A tyrosine sits on a helix of Tegacovirus non-structural protein 3a, beside a lysine and among the largely hydrophobic side chains of neighbouring strands. This surface is the target for a series of variants of an 87-residue minibinder. All the structures and binding effects described here are computed, and none has been measured.

Target sequence: MDIVKSIYTSVDAVLDELDCAYFAVTLKVEFKTGKLLVCIGFGDTLLAAKDKAYAKLGLSIIEEVNSHIVV

Starting binder sequence: MERVKALNSEKFDQIIYLYIYVMVEGGPEAVQEAGDIMDDLWRKQEEVLVRLLKGKISEEEALRELQRIFDEHERKMREVAEEVARN

This is the structural model for those sequences.
Amino acid sequence: MDIVKSIYTSVDAVLDELDCAYFAVTLKVEFKTGKLLVCIGFGDTLLAAKDKAYAKLGLSIIEEVNSHIVV
Amino acid sequence: MERVKALNSEKFDQIIYLYIYVMVEGGPEAVQEAGDIMDDLWRKQEEVLVRLLKGKISEEEALRELQRIFDEHERKMREVAEEVARN
Repeated sequence: MDIVKSIYTSVDAVLDELDCAYFAVTLKVEFKTGKLLVCIGFGDTLLAAKDKAYAKLGLSIIEEVNSHIVV
Repeated sequence: MERVKALNSEKFDQIIYLYIYVMVEGGPEAVQEAGDIMDDLWRKQEEVLVRLLKGKISEEEALRELQRIFDEHERKMREVAEEVARN
């Protein structure tokens, strides 16, 4: 975790005229190497949008940790 | 349609940082507990945002509810992360 410089998360919610909600989750992770990970997910529930935005998060962080360790 | 962004994004970002820390450093039990905290946080945040968008609560009321939710979940997640750090 000491390879992460900053984290930013935003949530946007929209309600259409049929009372159906849509959500967007944006995740930005800046690594100390200067690499930036940006993930966006959409869904009709906030959990669904989060799941899509975070789908690659664990894998991407593990890859960055392994890359940092190797060299 | 009005976009809603959590005004306590710094606290939310801190919760996400702690959660990622637990995902990377924690064992299965800690990861499960952190996941449960995050699922509850997202569900509660959604409930507030929907009520705000439907005009059931004001922006001021929504912000107060979100701040309370974020404070509670930050405390819970920090406890999990600190347990992981002690191991």

The starting binder lays its first helix against target I7, Y54, L57 and I61, and its second against target L15, L46, K50 and Y54. Each trial makes one mutation in the best design so far, called the reference.

Does the binder with K to R at position 54 hold the target more tightly than the starting reference? No, predicted binding is essentially unchanged. On the binder's second helix, the lysine only grazes target L15 and D19, whereas the arginine forms a salt bridge with D19 and a hydrogen bond to its backbone. Competition from water may leave these bonds with little net value. The lysine stays.

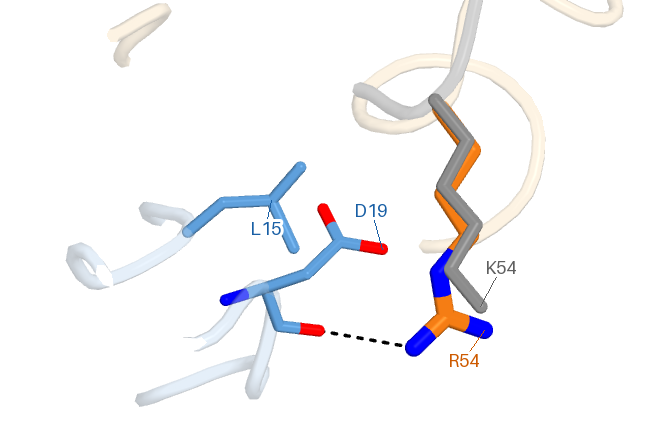
K to R at binder position 54, with the old side chain in gray, the new one in orange, and target L15 and D19 in blue. Here and below, any dashes link polar atoms that lie close in one sampled model; the description keeps to bonds found in a majority of the models.

Does W to Y at position 42 favour or disfavour binding? It favours binding, by a large predicted margin. The tryptophan, on the binder's second helix, lies against target V11, V25, L46, K50 and Y54. Tyrosine keeps all but V11 and adds a hydrogen bond to Y54. Elsewhere, binder A6 and F12 pick up target V11, with A6 also bonding to its backbone, while binder I16 and Q45 lose target Y54 and L46 respectively. The smaller ring probably fills the site well while offering a useful hydroxyl. This variant becomes the reference.

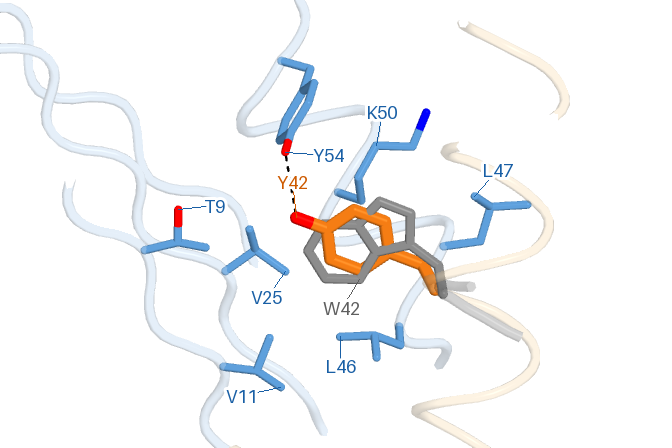
W to Y at binder position 42, among target V11, V25, L46, K50 and Y54.

Does Y to H at position 42 do anything to binding at all? Yes, it is predicted to weaken it greatly. Histidine retains the hydrogen bond to target Y54 and the packing against L46 and K50, but no longer reaches V25. New contacts elsewhere do not compensate. Taken with the tryptophan result, this suggests that the position needs hydrophobic reach and a polar group together. The reference keeps Y42.

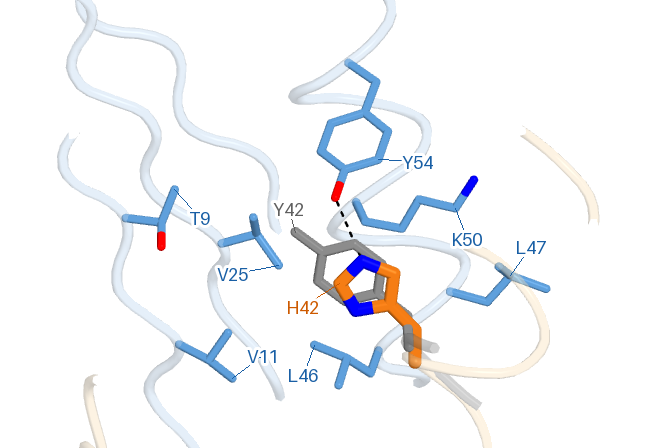
Y to H at binder position 42, with target V25, L46, K50 and Y54.

With V to N at position 24, does the binder grip more tightly than the reference? No, modelled binding is far weaker. The valine, on the first helix, lightly brushes target M1, I61 and V65, and asparagine brushes only M1. Binder I16, M23 and Y42 also lose contact with target L27, L57 and V25 respectively. A polar amide that is poorly suited to helices may unsettle packing well beyond its own hydrophobic surroundings.

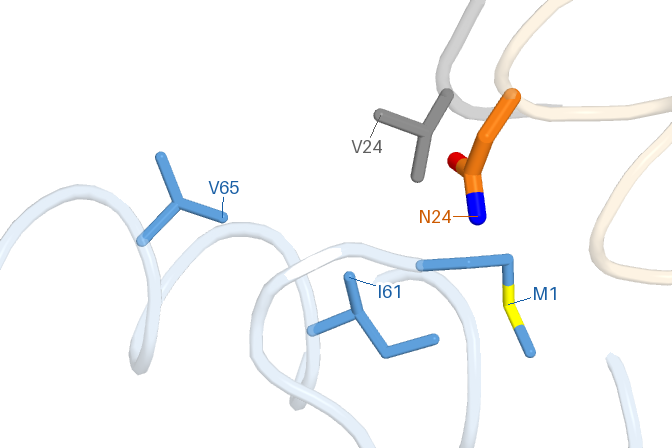
V to N at binder position 24, near target M1, I61 and V65.

Is L to F at position 53 favourable or unfavourable for binding? It is predicted to be unfavourable. The leucine, on the second helix, covers A13, V14 and L15 along a target strand, while phenylalanine meets only A13. Both side chains are hydrophobic, so the likely difficulty is shape, with a flat, rigid ring following the strand less closely than a branched chain.

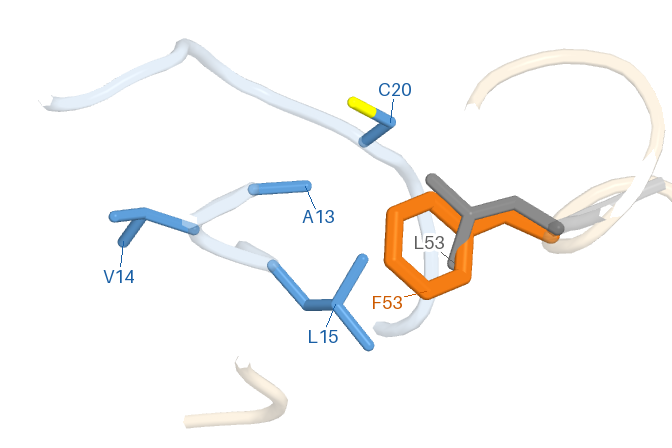
L to F at binder position 53, beside target A13, V14 and L15.

Does I to W at position 20 have any effect on binding? Yes, computed binding falls sharply. From the first helix, isoleucine contacts target M1, I7, L57 and I61. Tryptophan exchanges M1 and I61 for V4 and Y54, and even forms a hydrogen bond to Y54. However, binder I16 loses target L27, and binder Y17 loses target V4 and I7. Despite some gains elsewhere, the bulky ring seems to displace its neighbours.

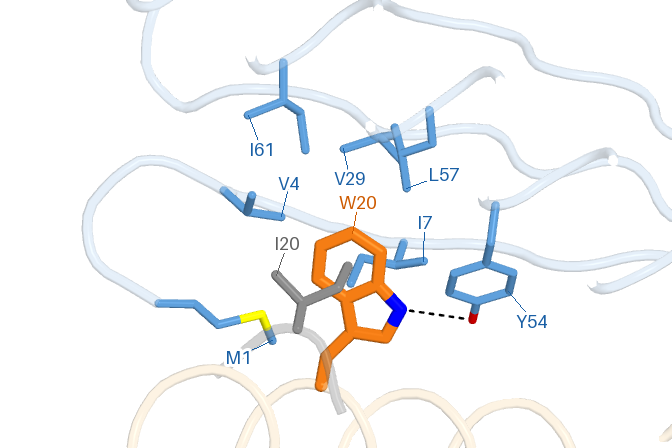
I to W at binder position 20, among target M1, V4, I7, Y54, L57 and I61.

Does Y to D at position 42 give a tighter binder than the reference? No, binding is predicted to be far weaker. The variant cannot be placed reliably on the target, so its contacts are unknown. A short, charged aspartate is unlikely to replace the tyrosine's packing against target V25, L46, K50 and Y54, and would be costly to bury even with a lysine nearby.

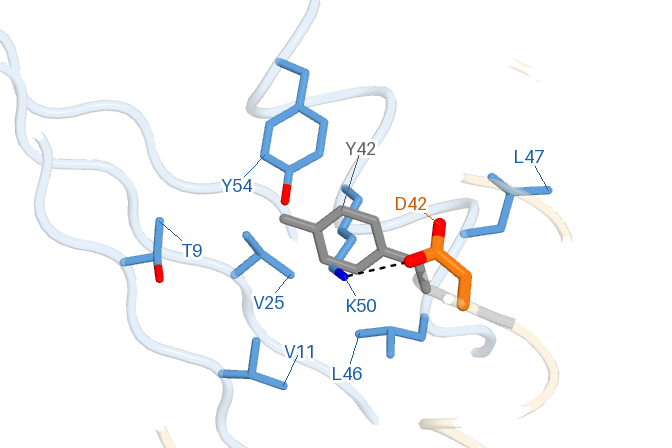
Y to D at binder position 42, shown with target V25, L46, K50 and Y54.

Does E to G at position 46 help or hinder binding? In the prediction it does neither. The glutamate, on the second helix, rests against target F23, T45 and L46 and forms a hydrogen bond to the backbone of L46. Glycine leaves only faint contact with F23 and L46. Binder Y42 and Q45 gain packing against target L47 and L46 respectively, which may offset the loss. The reference keeps its glutamate.

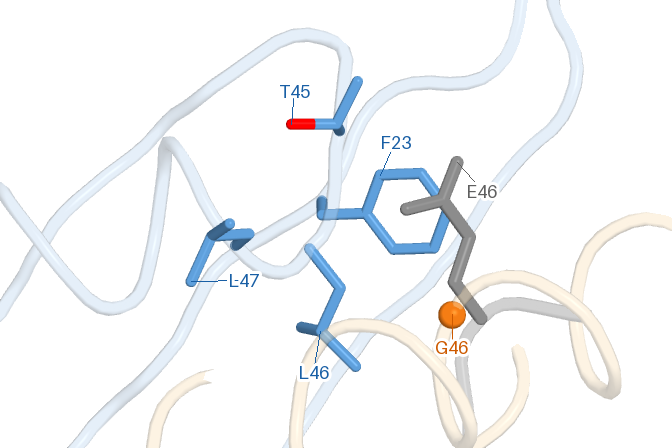
E to G at binder position 46, beside target F23, T45, L46 and L47.

Does N to Q at position 8 alter binding at all? Yes, it strengthens predicted binding. The asparagine, in the loop before the first helix, forms a hydrogen bond to the backbone of target T9, whereas the longer glutamine merely skims V11. Binder K5 gains a salt bridge with target D12, and binder D13 and I20 gain packing against target I7 and V4 respectively. Meanwhile binder R3 lets go of target V14, and binder A6 of target V11. This mixed exchange does not clearly explain the improvement. Q8 joins Y42 in the reference.

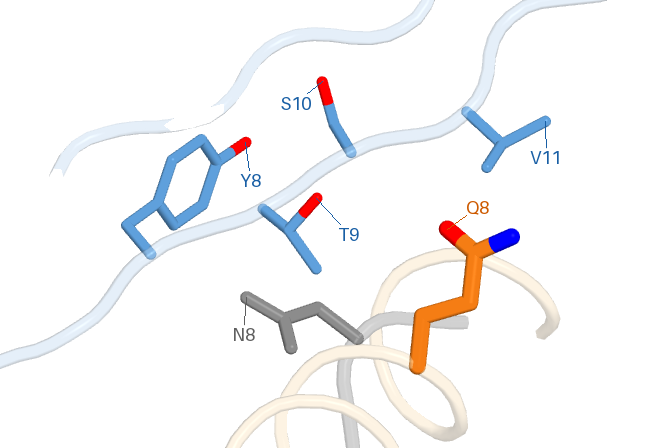
N to Q at binder position 8, alongside target Y8, T9, S10 and V11.

Is binding tighter than in the reference after E to K at position 25? No, it is predicted to be weaker. The glutamate, on the first helix, lies against target M1 and forms a hydrogen bond to its backbone. Lysine scarcely reaches M1, and binder D13 and V24 lose target I7 and I3 respectively. A positive charge may be unwelcome so near the target's amino terminus.

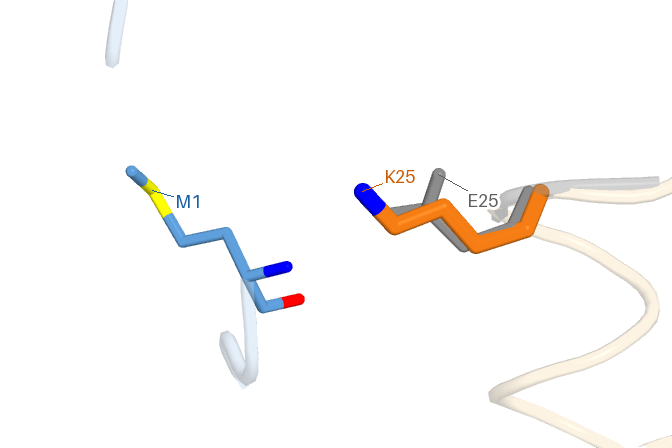
E to K at binder position 25, next to target M1.

Does E to Y at position 25 work for or against binding? It works against it in the model. Tyrosine preserves both the packing against target M1 and the hydrogen bond to its backbone, so the contacts do not account for the decline. Lysine and tyrosine both remove a negative charge, which may be what matters here.

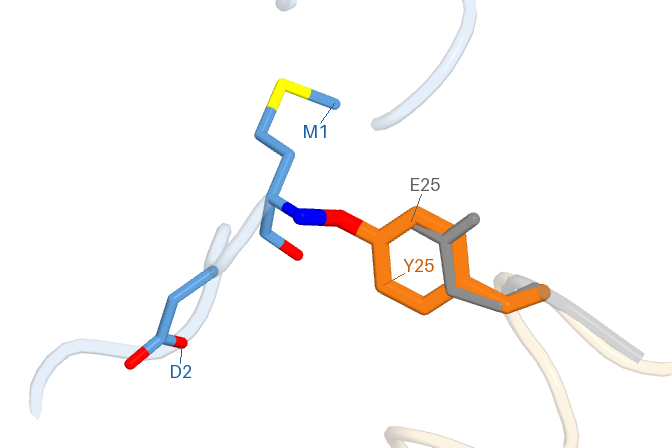
E to Y at binder position 25, near target M1 and D2.

Does Y to M at position 19 make any difference to binding? Yes, it weakens computed binding. Either side chain reaches from the first helix to target Y54. With methionine, though, binder I20 loses target L57, while binder Q45 gains target L46. An aromatic ring may brace against the target's tyrosine more firmly than a flexible chain can.

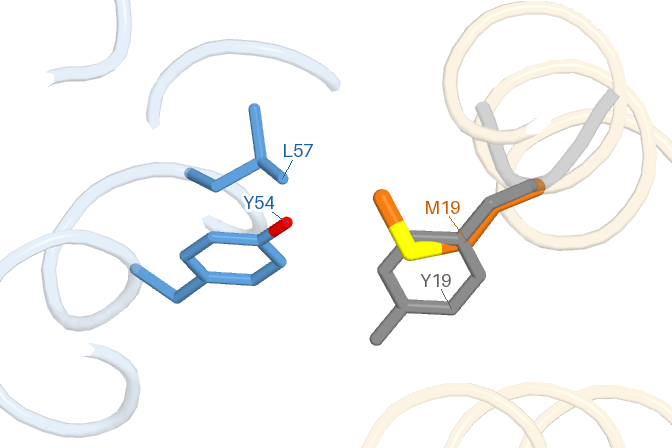
Y to M at binder position 19, with target Y54 and L57.

Does the variant with D to P at position 13 bind more tightly than the reference? Yes, it is predicted to bind more tightly. Both residues touch target I7, and the visible gains lie elsewhere. Binder E2 and V4 form backbone hydrogen bonds with target L15 and A13 respectively, pairing strand with strand, and binder R3 settles against target V14. Proline is often tolerated near the start of a helix, as here, and its rigidity may help position the preceding segment. P13 is carried forward in the new reference.

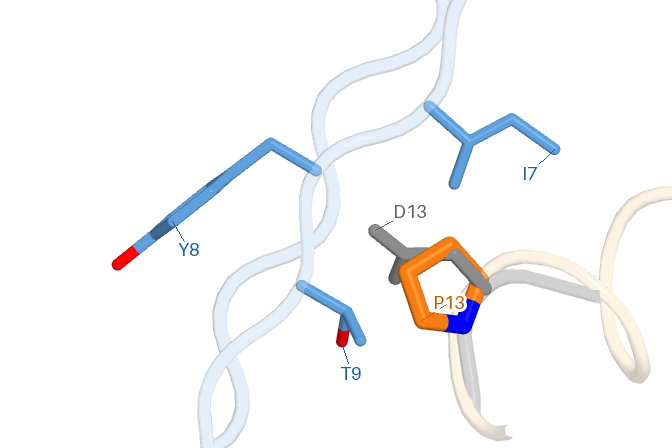
D to P at binder position 13, beside target I7, Y8 and T9.

Does I to L at position 16 favour or disfavour binding? It is predicted to disfavour it. On the first helix, leucine keeps the isoleucine's contacts with target I7, T9 and L27 and adds Y54, while binder Y17 gains target I7. Yet the backbone bond between binder E2 and target L15 disappears. The altered branching may buy local packing at the expense of strand pairing.

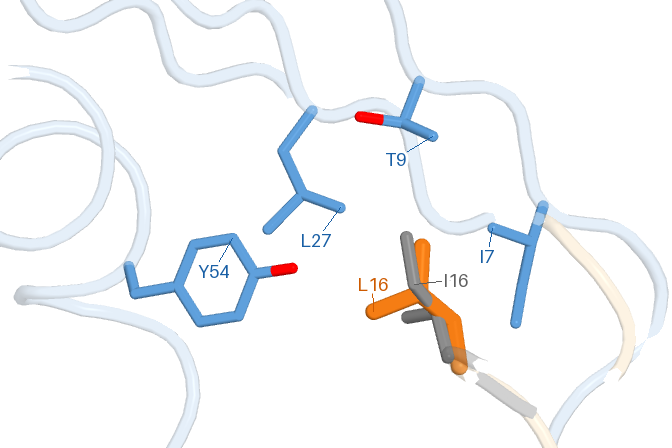
I to L at binder position 16, among target I7, T9, L27 and Y54.

Does binding respond at all to Y to L at position 19? Yes, modelled binding weakens. Leucine still touches target Y54, and binder Q45 gains target L46, but binder E2, R3 and V4 lose contacts with the target strand from A13 to L15. Since methionine also falls short here, hydrophobic character alone appears insufficient to replace the tyrosine.

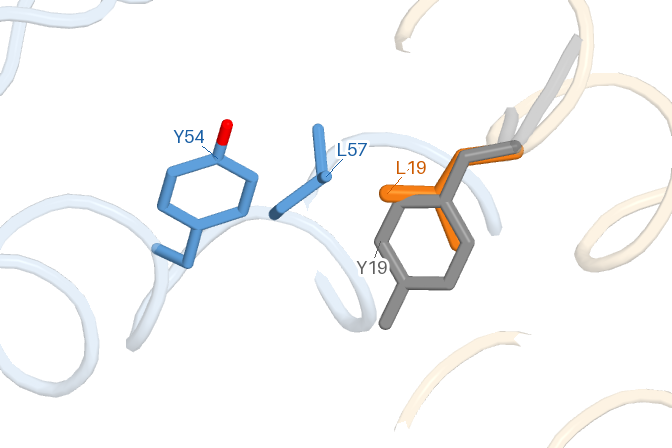
Y to L at binder position 19, near target Y54 and L57.

Does I to P at position 20 tighten binding relative to the reference? No, predicted binding is far weaker. In this reference the isoleucine nestles among target V4, V29, L57 and I61, while proline reaches only I7. Binder E2, F12 and P13 lose contacts too. Unlike position 13, this position lies well inside the helix, where proline's lack of a backbone amide hydrogen probably adds distortion to the lost packing.

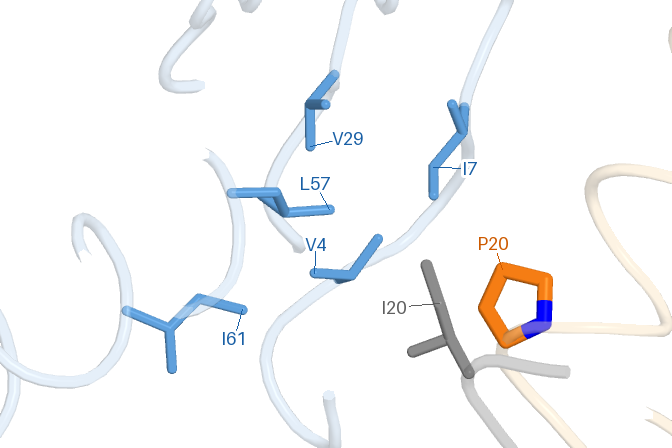
I to P at binder position 20, among target V4, I7, V29, L57 and I61.

Is E to D at position 25 good or bad for binding? It is neither, according to the prediction. The shorter aspartate still lies against target M1 and bonds to its backbone, and binder V24 gains contact with that same residue. Set beside lysine and tyrosine, this supports a preference for negative charge, with either length acceptable. The reference retains E25.

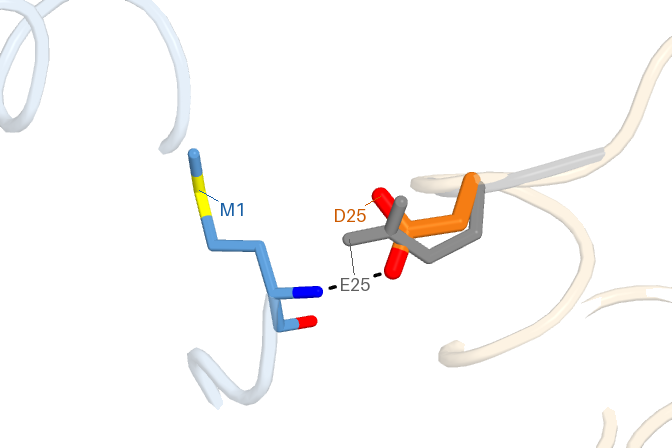
E to D at binder position 25, beside target M1.

Does R to M at position 3 do anything to binding? Not really, its computed effect is neutral. The arginine, on the binder's short strand, forms a salt bridge with target D12 and leans against V14. Methionine keeps only the V14 contact, which suggests that the salt bridge adds little on balance. The arginine stays.

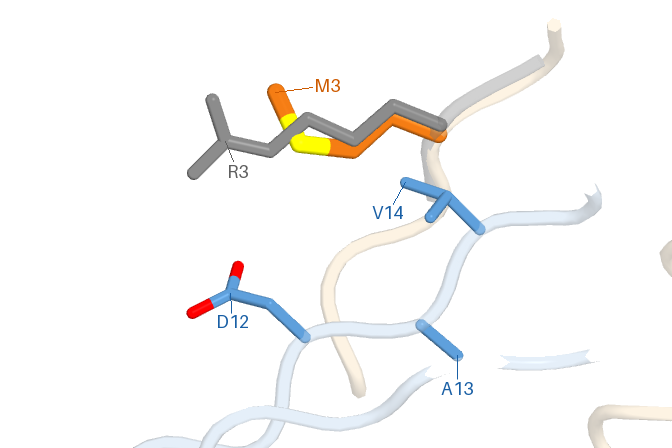
R to M at binder position 3, alongside target D12, A13 and V14.

The best design overall combines W to Y at position 42, N to Q at position 8 and D to P at position 13. It is predicted to bind far better than the start, and its interface is modelled with confidence.

Final binder sequence: MERVKALQSEKFPQIIYLYIYVMVEGGPEAVQEAGDIMDDLYRKQEEVLVRLLKGKISEEEALRELQRIFDEHERKMREVAEEVARN

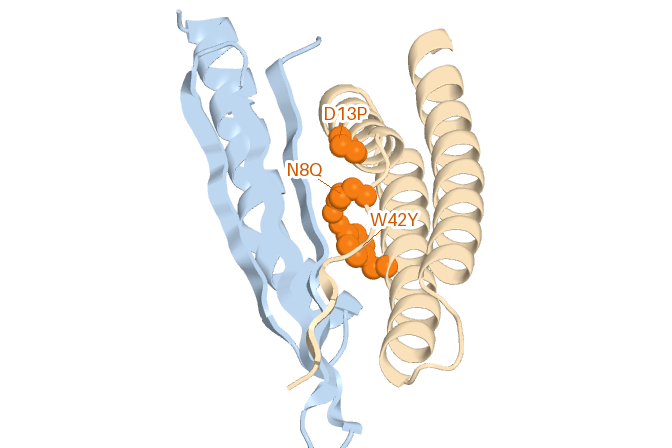
The whole final complex, with the target in pale blue, the binder in pale orange and the side chains that differ from the start as orange spheres.

For this target, the predictions favour a binder that meets target Y54 with tyrosines at positions 19 and 42, the latter supplying a hydrogen bond while also reaching target V25. They favour branched hydrophobic side chains across the rest of the binder's face, with I16, I20 and V24 on the first helix and L53 on the second. They also favour binder Q8, for unclear reasons, and P13, which may support backbone pairing with the target strand at A13 and L15. Binder position 25, beside the target's amino terminus, fares best with an acidic residue.

Salt bridges from binder positions 3 and 54 and the side chain at 46 make little predicted difference. The changes to avoid are larger rings at 20, 42 or 53, histidine or aspartate at 42, a polar amide at 24, methionine or leucine at 19, leucine at 16, loss of the negative charge at 25, and proline deep within the first helix.